What does a binder meet on this face of the target? A strand near the very start of the chain lies exposed, with the first residue at one end and a helix alongside. The strand offers backbone for pairing, a positive charge and some greasy side chains; the helix adds a greasy residue between acidic ones.

The target is a DUF4429 domain-containing protein from the Bacillus cereus group, and the sequence shown may be only one of its domains. The binder is a nanobody. Every structure and every outcome here is computed, not measured, and only experiments could confirm them.

Target sequence: MVKVYEFKGARKTSVELDGTTLRIQRVGFMSSLDYWFNGNVTFDVLDLIDMEIKEPGFSNGFIHFILPGSCSSFGGSLLIALNDKNAVIFTDDEYDMVQELKKNIDDLRALEDKRKREDAKIMVDAEIERQEWLLATGRIPFGEFSEKKKNLLEYRRLNT

Starting nanobody: QVQLVESGGGSAQPGGSLRLSCAVSGSISNNYAAGWFRQAPGKQRELVARISSDGSKTNYADSVKGRFTISRDNGWNTVYLQSNSLKPEDSAVYYCNVIFPGETPGVLDLYWGQGTQVTVSS

Backbone model:
């Protein structure tokens, strides 16, 4: 299943979420500048650094997808957001759509983080077991084993 | 869960006909728009035809107008593509898709079939 978010009130923009792949498709930029500003944008939401959201109010809101190599906050500037291919402008009526999109992206990122922590624990526990076997078979001295196990336990504490 | 199963693909001679079917299962609702897309090797997936939920509106790619007809049978929850006057350039994998309204206004739930091969002899 692919979720499609259609932003019609501010600018004509479609956001597709297909697994972890996000696609921003734009129609109706100024015709003379469409090619320059008409970037269909595709990225993996797992590569996101962050998402910046300006809430709608007197003016429209935006959602800004912050990727590696594009790490500047817009500081709430709608003008910057209007000209950035990694931002989607939305109206007050569209805010519920944005909240759902953000929640779905956050859930995908949290699931991947959990999977990475579980995999790291498995890898570290296997390496501790290997070091225990090396000690038990006389292939390493206790001092070397103790130092390696200490380092592996610290890595597990920080990364699992 | 909604699942789409395409059928009716195969080989044809130039000028021949095939009828593609897309069975929509896992939903009792027929409140969806449907379409047929195709993808030839090394090409991007392209729209072939679309049909509204009540069947009253249809759109076709220029390359198939007058030759292909999209239809639906909401009683059997099935979408069809009648493909006449087939040409070698019609050779592709054909995908059914359906679009349901999501729970949140302005959100759409899009489903794709696995695809069915159509091959027209050159």
């Amino acid at each position: 299943m692919v979720k499609v978010y259609e932003f019609k009130g501010a600018r004509k923009t479609s956001v597709e979420l297909d697994g972890t792949t996000l696609r921003i498709q734009r129609v109706g930029f100024m015709s003379s500048l469409d090619y320059w500003f008409n970037g269909n944008v595709t990225f993996d939401v797992l590569d996101l650094i962050d998402m910046e959201i300006k809430e709608p109010g007197f003016s429209n809101g935006f959602i800004h997808f912050i990727l590696p190599g594009s790490c500047s906050s817009f500081g709430g500037s709608l003008l910057i957001a209007l000209n950035d291919k990694n931002a989607v402008i939305f109206t007050d009526d569209e805010y519920d759509m944005v909240q759902e999109l953000k929640k779905n992206i956050d859930d995908l990122r949290a699931l991947e983080d959990k999977r990475k922590r579980e995999d790291a624990k498995i890898m570290v526990d296997a390496e501790i077991e290997r070091q225990e076997w090396l000690l038990a078979t006389g292939r390493i001295p206790f001092g070397e084993f103790s130092e390696k196990k200490k380092n592996l336990l610290e890595y597990r504490r920080l990364n699992t | 869960q909604v699942q789409l199963v395409e059928s009716g693909g195969g080989s044809a001679q130039p000028g021949g006909s095939l009828r593609l079917s897309c069975a929509v299962s896992g939903s009792i609702s027929n409140n969806y728009a449907a379409g047929w897309f195709r993808q030839a090797p090394g090409k991007q997936r392209e729209l072939v035809a679309r049909i509204s939920s009540d069947g009253s509106k249809t759109n076709y790619a220029d390359s198939v107008k007058g030759r292909f007809t999209i239809s639906r049978d909401n009683g059997w929850n099935t979408v069809y593509l009648q493909s006449n006057s087939l040409k070698p350039e019609d050779s592709a994998v054909y995908y059914c898709n359906v679009i349901f309204p999501g729970e949140t206004p302005g959100v759409l739930d899009l489903y794709w079939g696995q695809g069915t091969q159509v091959t027209v002899s050159s």

Numbering simply counts along each chain, not by an antibody scheme.

How does the starting nanobody hold on? Through its third loop, CDR3. The backbones of its Gly106, Leu108 and Leu110 hydrogen-bond with the backbones of the target's Glu6, Val4 and Val2. Between them, Val107 packs against the target's Tyr5 and Met97, while Asp109 forms a salt bridge with Lys3. Thr104 reaches the helix, and Tyr111 rests on Met1.

Each candidate below changes the best design so far. If it is predicted to do better, all its changes are kept; if not, all are dropped.

## Positions 106, 107 and 111

What happens with glutamate in place of Gly106, threonine in place of Val107 and tryptophan in place of Tyr111? The old residues pair with the target's Glu6, pack on Tyr5 and Met97, and rest on Met1, in that order.

This candidate is predicted to diminish binding, so the starting design stays. The model gives no trustworthy placement for the new residues, so their contacts can't be read. One plausible cost is charge: a glutamate at 106 would sit near the target's own Glu6.

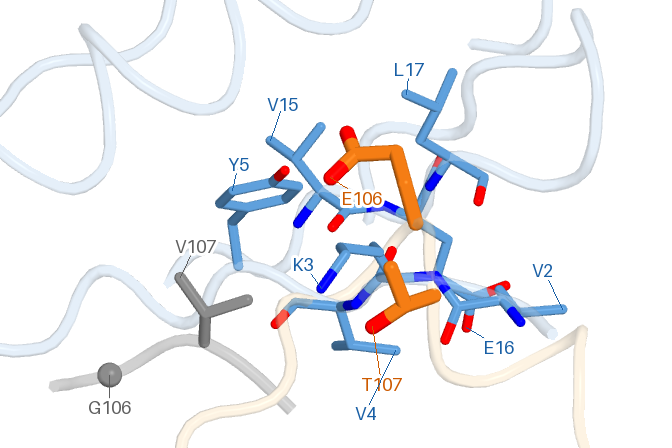
Glutamate in place of Gly106 and threonine in place of Val107, laid onto the earlier design's pose near the target's Val4 and Tyr5, with old side chains gray, new ones orange and target residues blue. In every panel, a dashed line is a polar contact in that particular model; the text follows the consensus of the predictions, so the two can differ.

## Positions 107, 109 and 111

Can more aromatic surface help? Here tyrosine stands in place of Val107, which packs on the target's Tyr5 and Met97. Another tyrosine stands in place of Asp109, which bridges to Lys3 and touches Met1. Asparagine stands in place of Tyr111, Met1's other neighbor.

Predicted affinity decreases, and the changes are dropped. Again the new contacts are too uncertain to describe. Losing the negative charge opposite Lys3 is a likely part of the cost, though three changes arrive together.

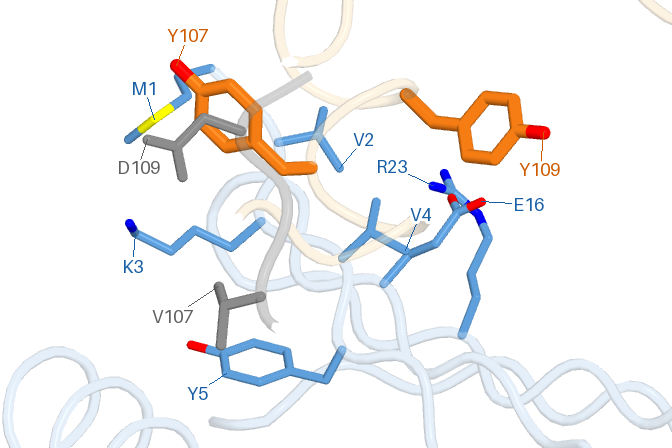
Tyrosine in place of Val107 and of Asp109, laid onto the earlier design's pose near the target's Met1, Lys3 and Tyr5.

## Positions 104 and 105

The target's helix carries two acids, so would a positive charge suit it? Arginine goes in place of Thr104, which packs on the target's Asp96 and Met97 and hydrogen-bonds to Glu100. Isoleucine goes in place of Pro105, which only grazes Met97.

The pair is computed to be unfavorable, and the best design so far is unchanged. Arginine's charge should suit Asp96 and Glu100, so the outcome is surprising. With no reliable pose for either residue, the contacts don't explain it.

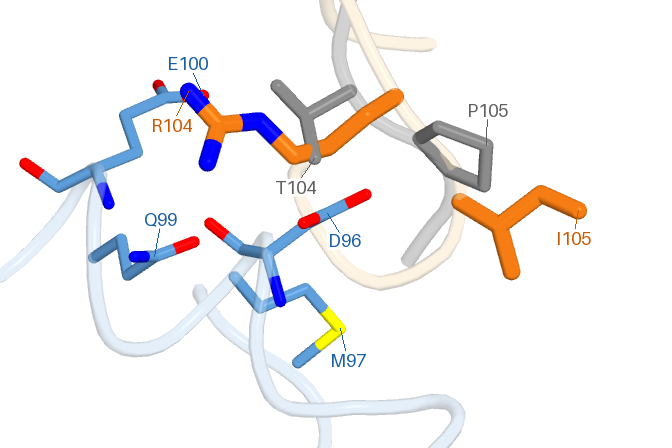
Arginine in place of Thr104 and isoleucine in place of Pro105, laid onto the earlier design's pose near the target's Asp96, Met97 and Glu100.

## Positions 108, 110 and 111

How much does the paired stretch of CDR3 tolerate? Proline takes the place of Leu108, whose backbone bonds with the target's Val4 and whose side chain packs on Val4 and Glu6. Threonine takes the place of Leu110, which pairs with Val2 and packs on Val2 and Val4. Phenylalanine replaces Tyr111, beside Met1.

The modelled interaction gets weaker, and none of the three is kept. No dependable contacts emerge. Proline lacks the backbone hydrogen that other residues carry, which may disturb the pairing here.

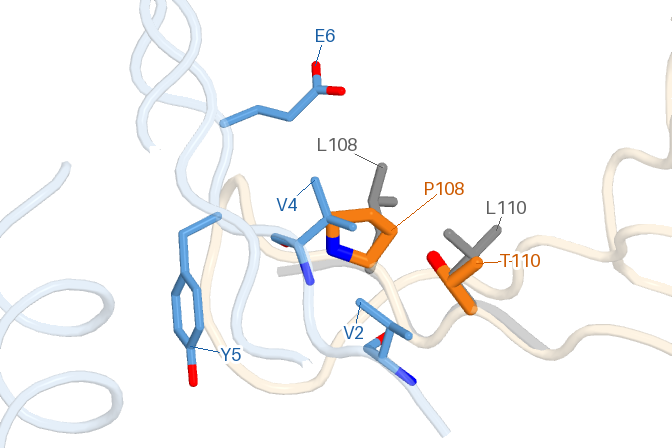
Proline in place of Leu108 and threonine in place of Leu110, laid onto the earlier design's pose near the target's Val2, Val4 and Glu6.

## Positions 110 and 111

What if the changes stay greasy? Valine comes in place of Leu110, which pairs with the target's Val2 and packs on Val2 and Val4. Isoleucine comes in place of Tyr111, which packs on Met1.

Even so, this candidate is predicted to destabilize the complex, and the starting residues remain. The model can't settle where the new side chains lie. Valine is smaller than leucine, and isoleucine lacks tyrosine's ring, so both may cover less of the strand's end.

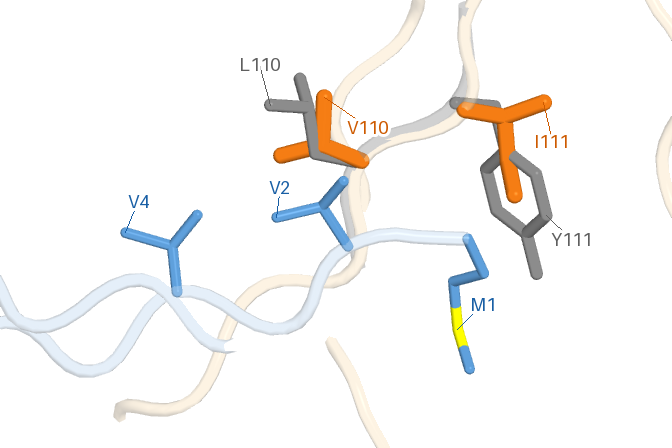
Valine in place of Leu110 and isoleucine in place of Tyr111, laid onto the earlier design's pose near the target's Met1, Val2 and Val4.

## Positions 106 and 111

Is a very small side chain acceptable at 106? Serine stands in place of Gly106, whose backbone pairs with the target's Glu6, and asparagine in place of Tyr111, which packs on Met1.

Binding is predicted to diminish, so both changes are set aside. The new contacts remain unresolved. Asparagine is smaller and more polar than tyrosine, a poorer match for greasy Met1, but the serine may contribute too.

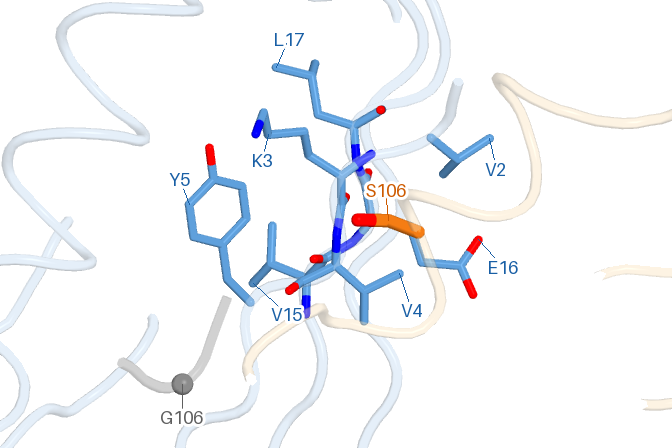
Serine in place of Gly106, laid onto the earlier design's pose near the target's Val4 and Tyr5.

## Positions 106, 107 and 108

Would bulkier greasy residues beside an added acid do more? Aspartate replaces Gly106, which pairs with the target's Glu6. Isoleucine replaces Val107, which packs on Tyr5 and Met97. Phenylalanine replaces Leu108, which pairs with Val4 and packs on Val4 and Glu6.

The trio is computed to be unfavorable and goes no further. The predicted pose is too unsure to show what each residue touches. Aspartate would bring negative charge near Glu6, a probable penalty, though its share can't be separated.

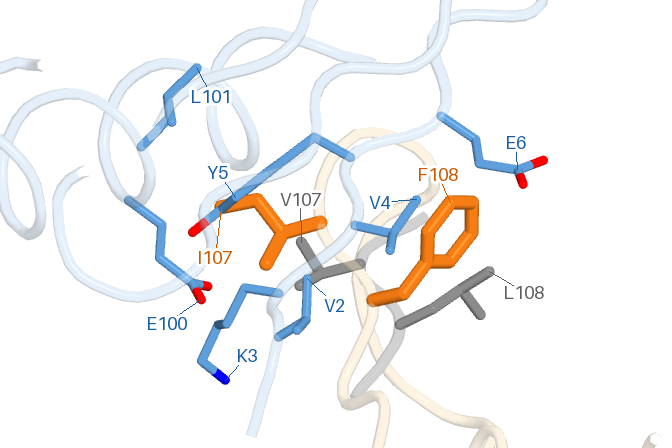
Phenylalanine in place of Leu108 and isoleucine in place of Val107, laid onto the earlier design's pose near the target's Val4, Tyr5 and Glu6.

## Positions 100 and 103

Do residues away from the interface matter? Tryptophan goes in place of Phe100 and serine in place of Glu103. Neither old residue has a steady contact with the target.

Predicted affinity decreases, and Phe100 and Glu103 stay. Since neither touches the target beforehand and the variant's pose is unreliable, the contacts offer no explanation. An effect on the shape of the loop is possible, but unproven.

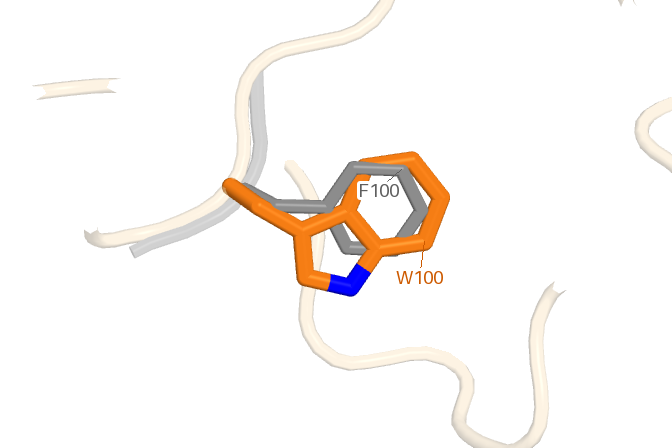
Tryptophan in place of Phe100, laid onto the earlier design's pose, with no target residue close enough to be drawn.

## Positions 105 and 109

Can a large aromatic ring replace a charge? Tryptophan stands in place of Asp109, which bridges to the target's Lys3 and packs on Met1. Leucine stands in place of Pro105, which lightly touches Met97.

The modelled interaction gets weaker, and the best design so far holds its place. No firm contacts can be assigned to either newcomer. Tryptophan carries no charge to answer Lys3, which is a reasonable suspect.

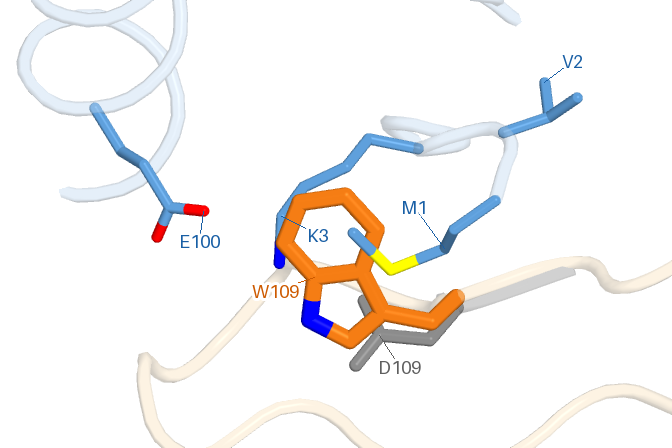
Tryptophan in place of Asp109, laid onto the earlier design's pose near the target's Met1, Lys3 and Glu100.

## Positions 105, 107 and 108

What if polar groups enter the middle of the loop? Valine replaces Pro105, a slight neighbor of the target's Met97. Arginine replaces Val107, which packs on Tyr5 and Met97. Asparagine replaces Leu108, which pairs with Val4 and packs on Val4 and Glu6.

This set is predicted to destabilize the complex, and it is discarded. Where the side chains end up is unclear. Arginine is large and charged where valine is small and greasy, so contact with Met97 may suffer.

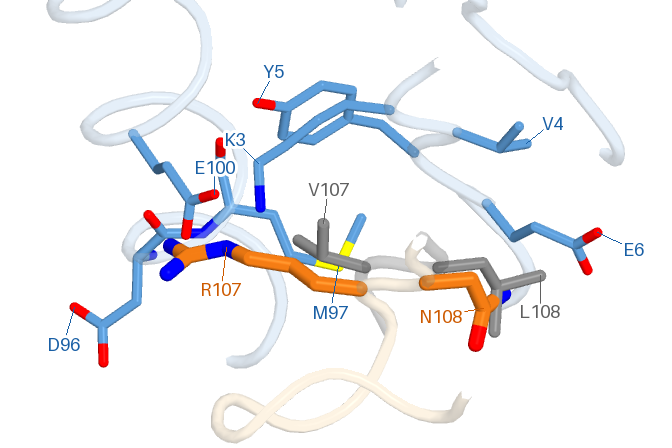
Asparagine in place of Leu108 and arginine in place of Val107, laid onto the earlier design's pose near the target's Tyr5, Glu6 and Met97.

## Positions 104 and 105, with acids

If arginine fails to help beside the helix, what about the opposite charge? Aspartate takes the place of Thr104, which packs on the target's Asp96 and Met97 and hydrogen-bonds to Glu100. A second aspartate takes the place of Pro105, near Met97.

Binding is predicted to diminish, and threonine and proline stay. The model commits to no new contacts. Negative charges facing Asp96 and Glu100 would be expected to repel.

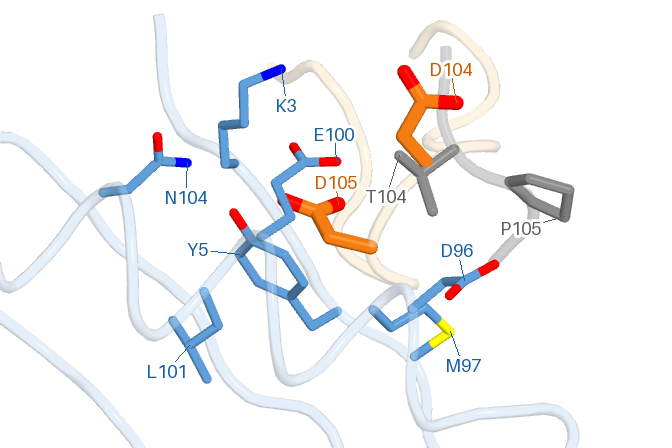
Aspartate in place of Thr104 and of Pro105, laid onto the earlier design's pose near the target's Asp96, Met97 and Glu100.

## Positions 105, 107 and 111

Does a ring at 107 fare differently in other company? Phenylalanine goes in place of Val107, which packs on the target's Tyr5 and Met97. Alanine goes in place of Pro105, which skims Met97, and arginine in place of Tyr111, which packs on Met1.

The combination is computed to be unfavorable, so nothing changes hands. The new arrangement can't be read with confidence. Phenylalanine is much larger than valine and may not fit the same space.

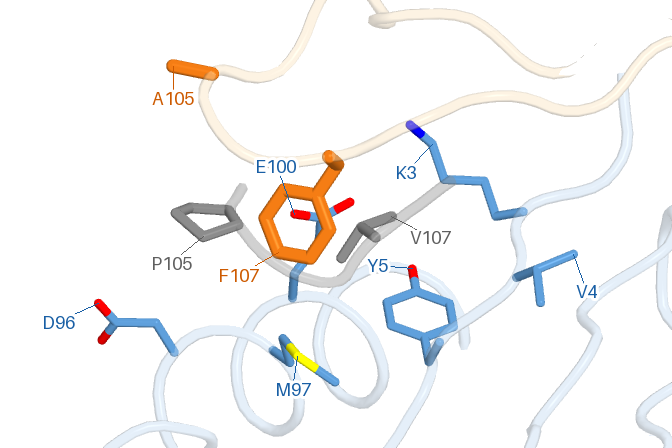
Phenylalanine in place of Val107 and alanine in place of Pro105, laid onto the earlier design's pose near the target's Tyr5, Met97 and Glu100.

## Positions 106, 107 and 110

And what of larger replacements still? Arginine replaces Gly106, which pairs with the target's Glu6. Tryptophan replaces Val107, which packs on Tyr5 and Met97. Asparagine replaces Leu110, which pairs with Val2 and packs on Val2 and Val4.

Predicted affinity decreases, and the three are dropped. No pose is sound enough to list contacts. Polar asparagine is a poor substitute for leucine against two valines, which may be one cost among several.

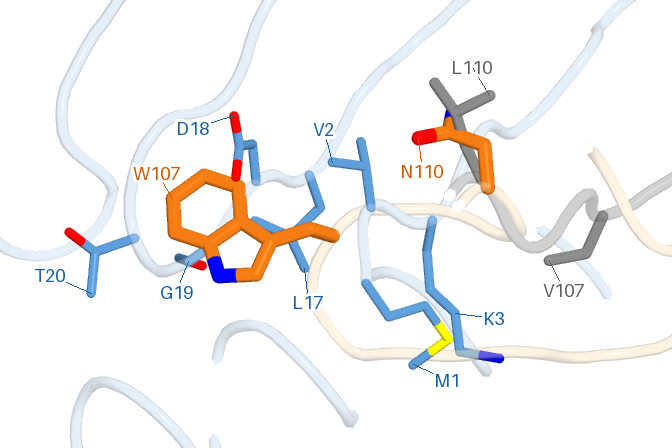
Tryptophan in place of Val107 and asparagine in place of Leu110, laid onto the earlier design's pose near the target's Met1, Val2 and Lys3.

## Positions 104 and 108

What if the side chain facing the helix turns greasy while one over the strand shrinks? Isoleucine stands in place of Thr104, which packs on the target's Asp96 and Met97 and hydrogen-bonds to Glu100. Serine stands in place of Leu108, which pairs with Val4 and packs on Val4 and Glu6.

This candidate is predicted to boost binding by a large margin. It becomes the best design so far, carrying Ile104 and Ser108 forward. Ile104 now packs on Asp96, Met97 and Glu100, without the hydrogen bond. Ser108 keeps its backbone bond with Val4 but loses the packing. Isoleucine's greasy surface probably suits Met97, but the binder's pose also shifts, and the two effects can't be separated.

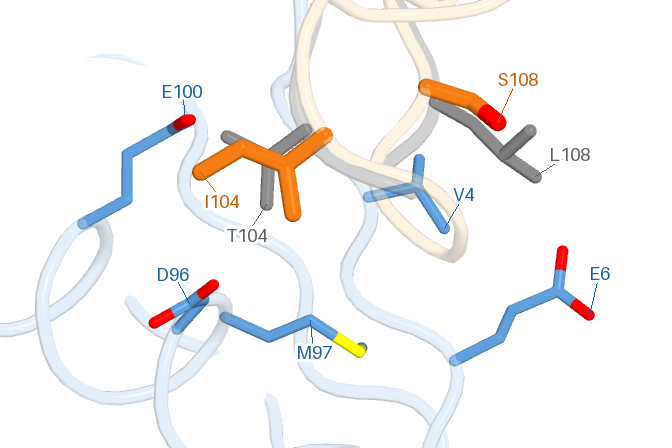
Serine in place of Leu108 and isoleucine in place of Thr104, near the target's Val4, Glu6, Met97 and Glu100.

## Positions 108 and 111

Can the new Ser108 be adjusted? Threonine goes in its place, where its backbone pairs with the target's Val4. Glutamate goes in place of Tyr111, which packs on Met1.

The modelled interaction gets far weaker, and Ser108 and Tyr111 remain. Neither new residue has a contact that can be trusted. Glutamate swaps an aromatic ring for a charge beside greasy Met1, a likely loss, though threonine's part is unknown.

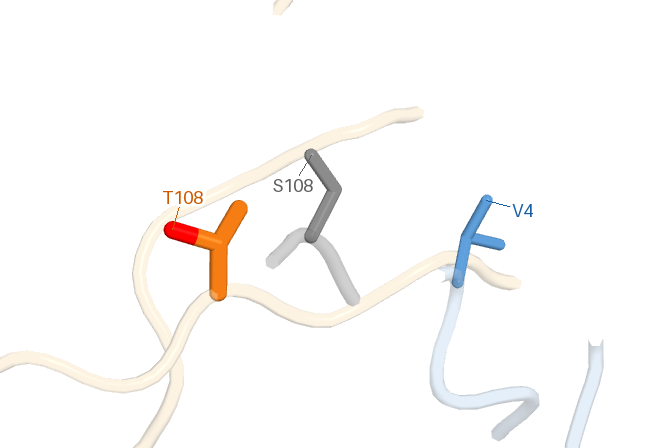
Threonine in place of Ser108, laid onto the earlier design's pose near the target's Val4.

## Positions 107, 108 and 109

What if the charge moves along the loop? Alanine replaces Val107, which packs on the target's Tyr5 and Met97. Glutamate replaces Ser108, which pairs with Val4. Valine replaces Asp109, which packs on Met1 and Lys3 and bridges to Lys3.

The candidate is predicted to destabilize the complex severely, and all three changes are abandoned. Its contacts can't be established. The salt bridge with Lys3 can't form from valine, and glutamate would add a negative charge near Glu6; either could matter.

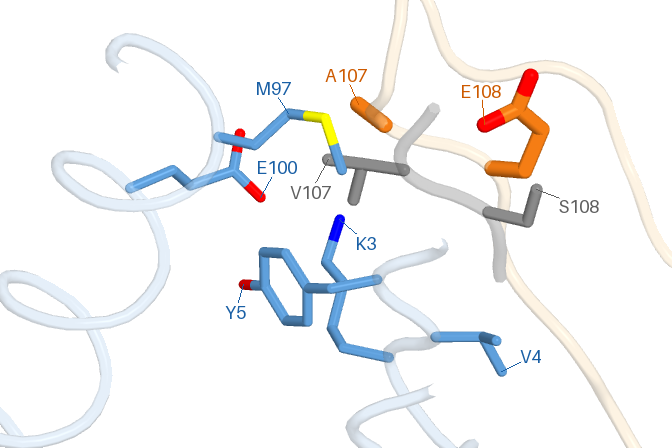
Glutamate in place of Ser108 and alanine in place of Val107, laid onto the earlier design's pose near the target's Val4, Tyr5 and Met97.

## Positions 34, 99 and 108

Could a large side chain return at 108? Tyrosine stands in place of Ser108, whose backbone pairs with the target's Val4. Leucine stands in place of Ile99 and glycine in place of Ala34, in CDR1; neither old residue steadily touches the target.

Predicted affinity increases, and all three changes are kept. Tyr108 retains the bond with Val4 and packs on Glu6 and Ser31. Leu99 now packs on Met30 and Ser31, while Gly34 still has no steady contact. The pose shifts again, and the binder's unchanged Arg50 gains packing on Met30 and a hydrogen bond to its backbone. The wider contact with this target loop probably helps, but no single change can claim the gain.

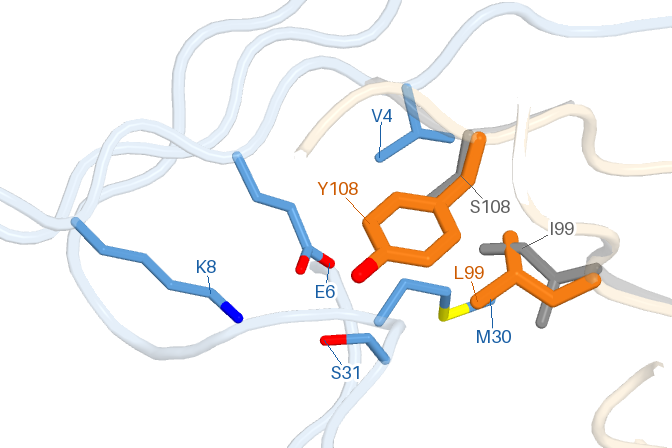
Tyrosine in place of Ser108 and leucine in place of Ile99, with the old binder laid onto the new pose near the target's Val4, Glu6, Met30 and Ser31.

## What this target wants from a binder

The last candidate is the overall best, and its predicted affinity is far above the starting design's. Confidence in its modelled interface is only moderate.

Final design: QVQLVESGGGSAQPGGSLRLSCAVSGSISNNYAGGWFRQAPGKQRELVARISSDGSKTNYADSVKGRFTISRDNGWNTVYLQSNSLKPEDSAVYYCNVLFPGEIPGVYDLYWGQGTQVTVSS

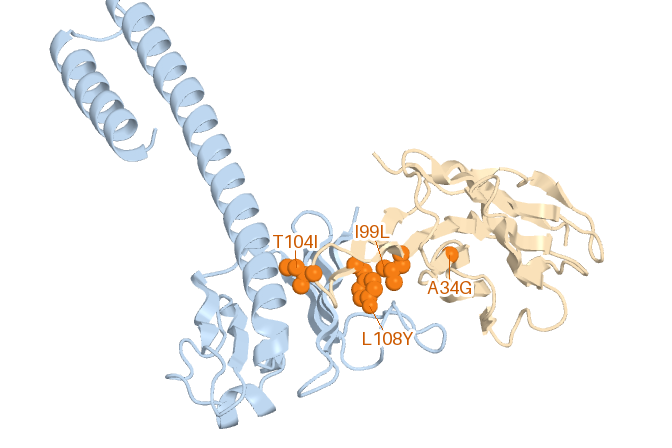
The whole final complex, with the target pale blue, the binder pale orange and the side chains that differ from the start as orange spheres.

What, then, do the predictions favor? First, a CDR3 whose backbone pairs with the target's strand, through positions 106, 108 and 110. Glycine is favored at 106: every larger residue tried there falls, though always alongside other changes. Leucine is favored at 110, against Val2 and Val4.

Between the pairing positions, side chains matter. Val107 suits Tyr5 and Met97, and smaller, larger and polar replacements all appear in losing candidates. Asp109 answers Lys3, so an acid belongs there; each uncharged substitute falls. Tyr111 covers Met1, and no replacement tried is favored, not even phenylalanine.

Toward the helix, greasy Ile104 is favored against Met97, while both arginine and aspartate at 104 fall. Pro105 is best left alone, on present evidence. Position 108 depends on its surroundings: serine and then tyrosine appear in improved designs, while proline, phenylalanine, asparagine, threonine and glutamate appear in weaker ones.

Finally, the predictions favor reaching the target's loop from Met30 to Trp36. Leu99 packs on Met30 and Ser31, and Arg50 hydrogen-bonds to the backbone of Met30 and Ser32. Asn59 does the same with Leu33, while Phe37 and Leu47 pack on Trp36. What should be avoided? Acids near Glu6, Asp96 and Glu100, loss of the charge facing Lys3, and bulk at 106. Because every candidate combines changes, these remain leads for single-change tests, not settled rules.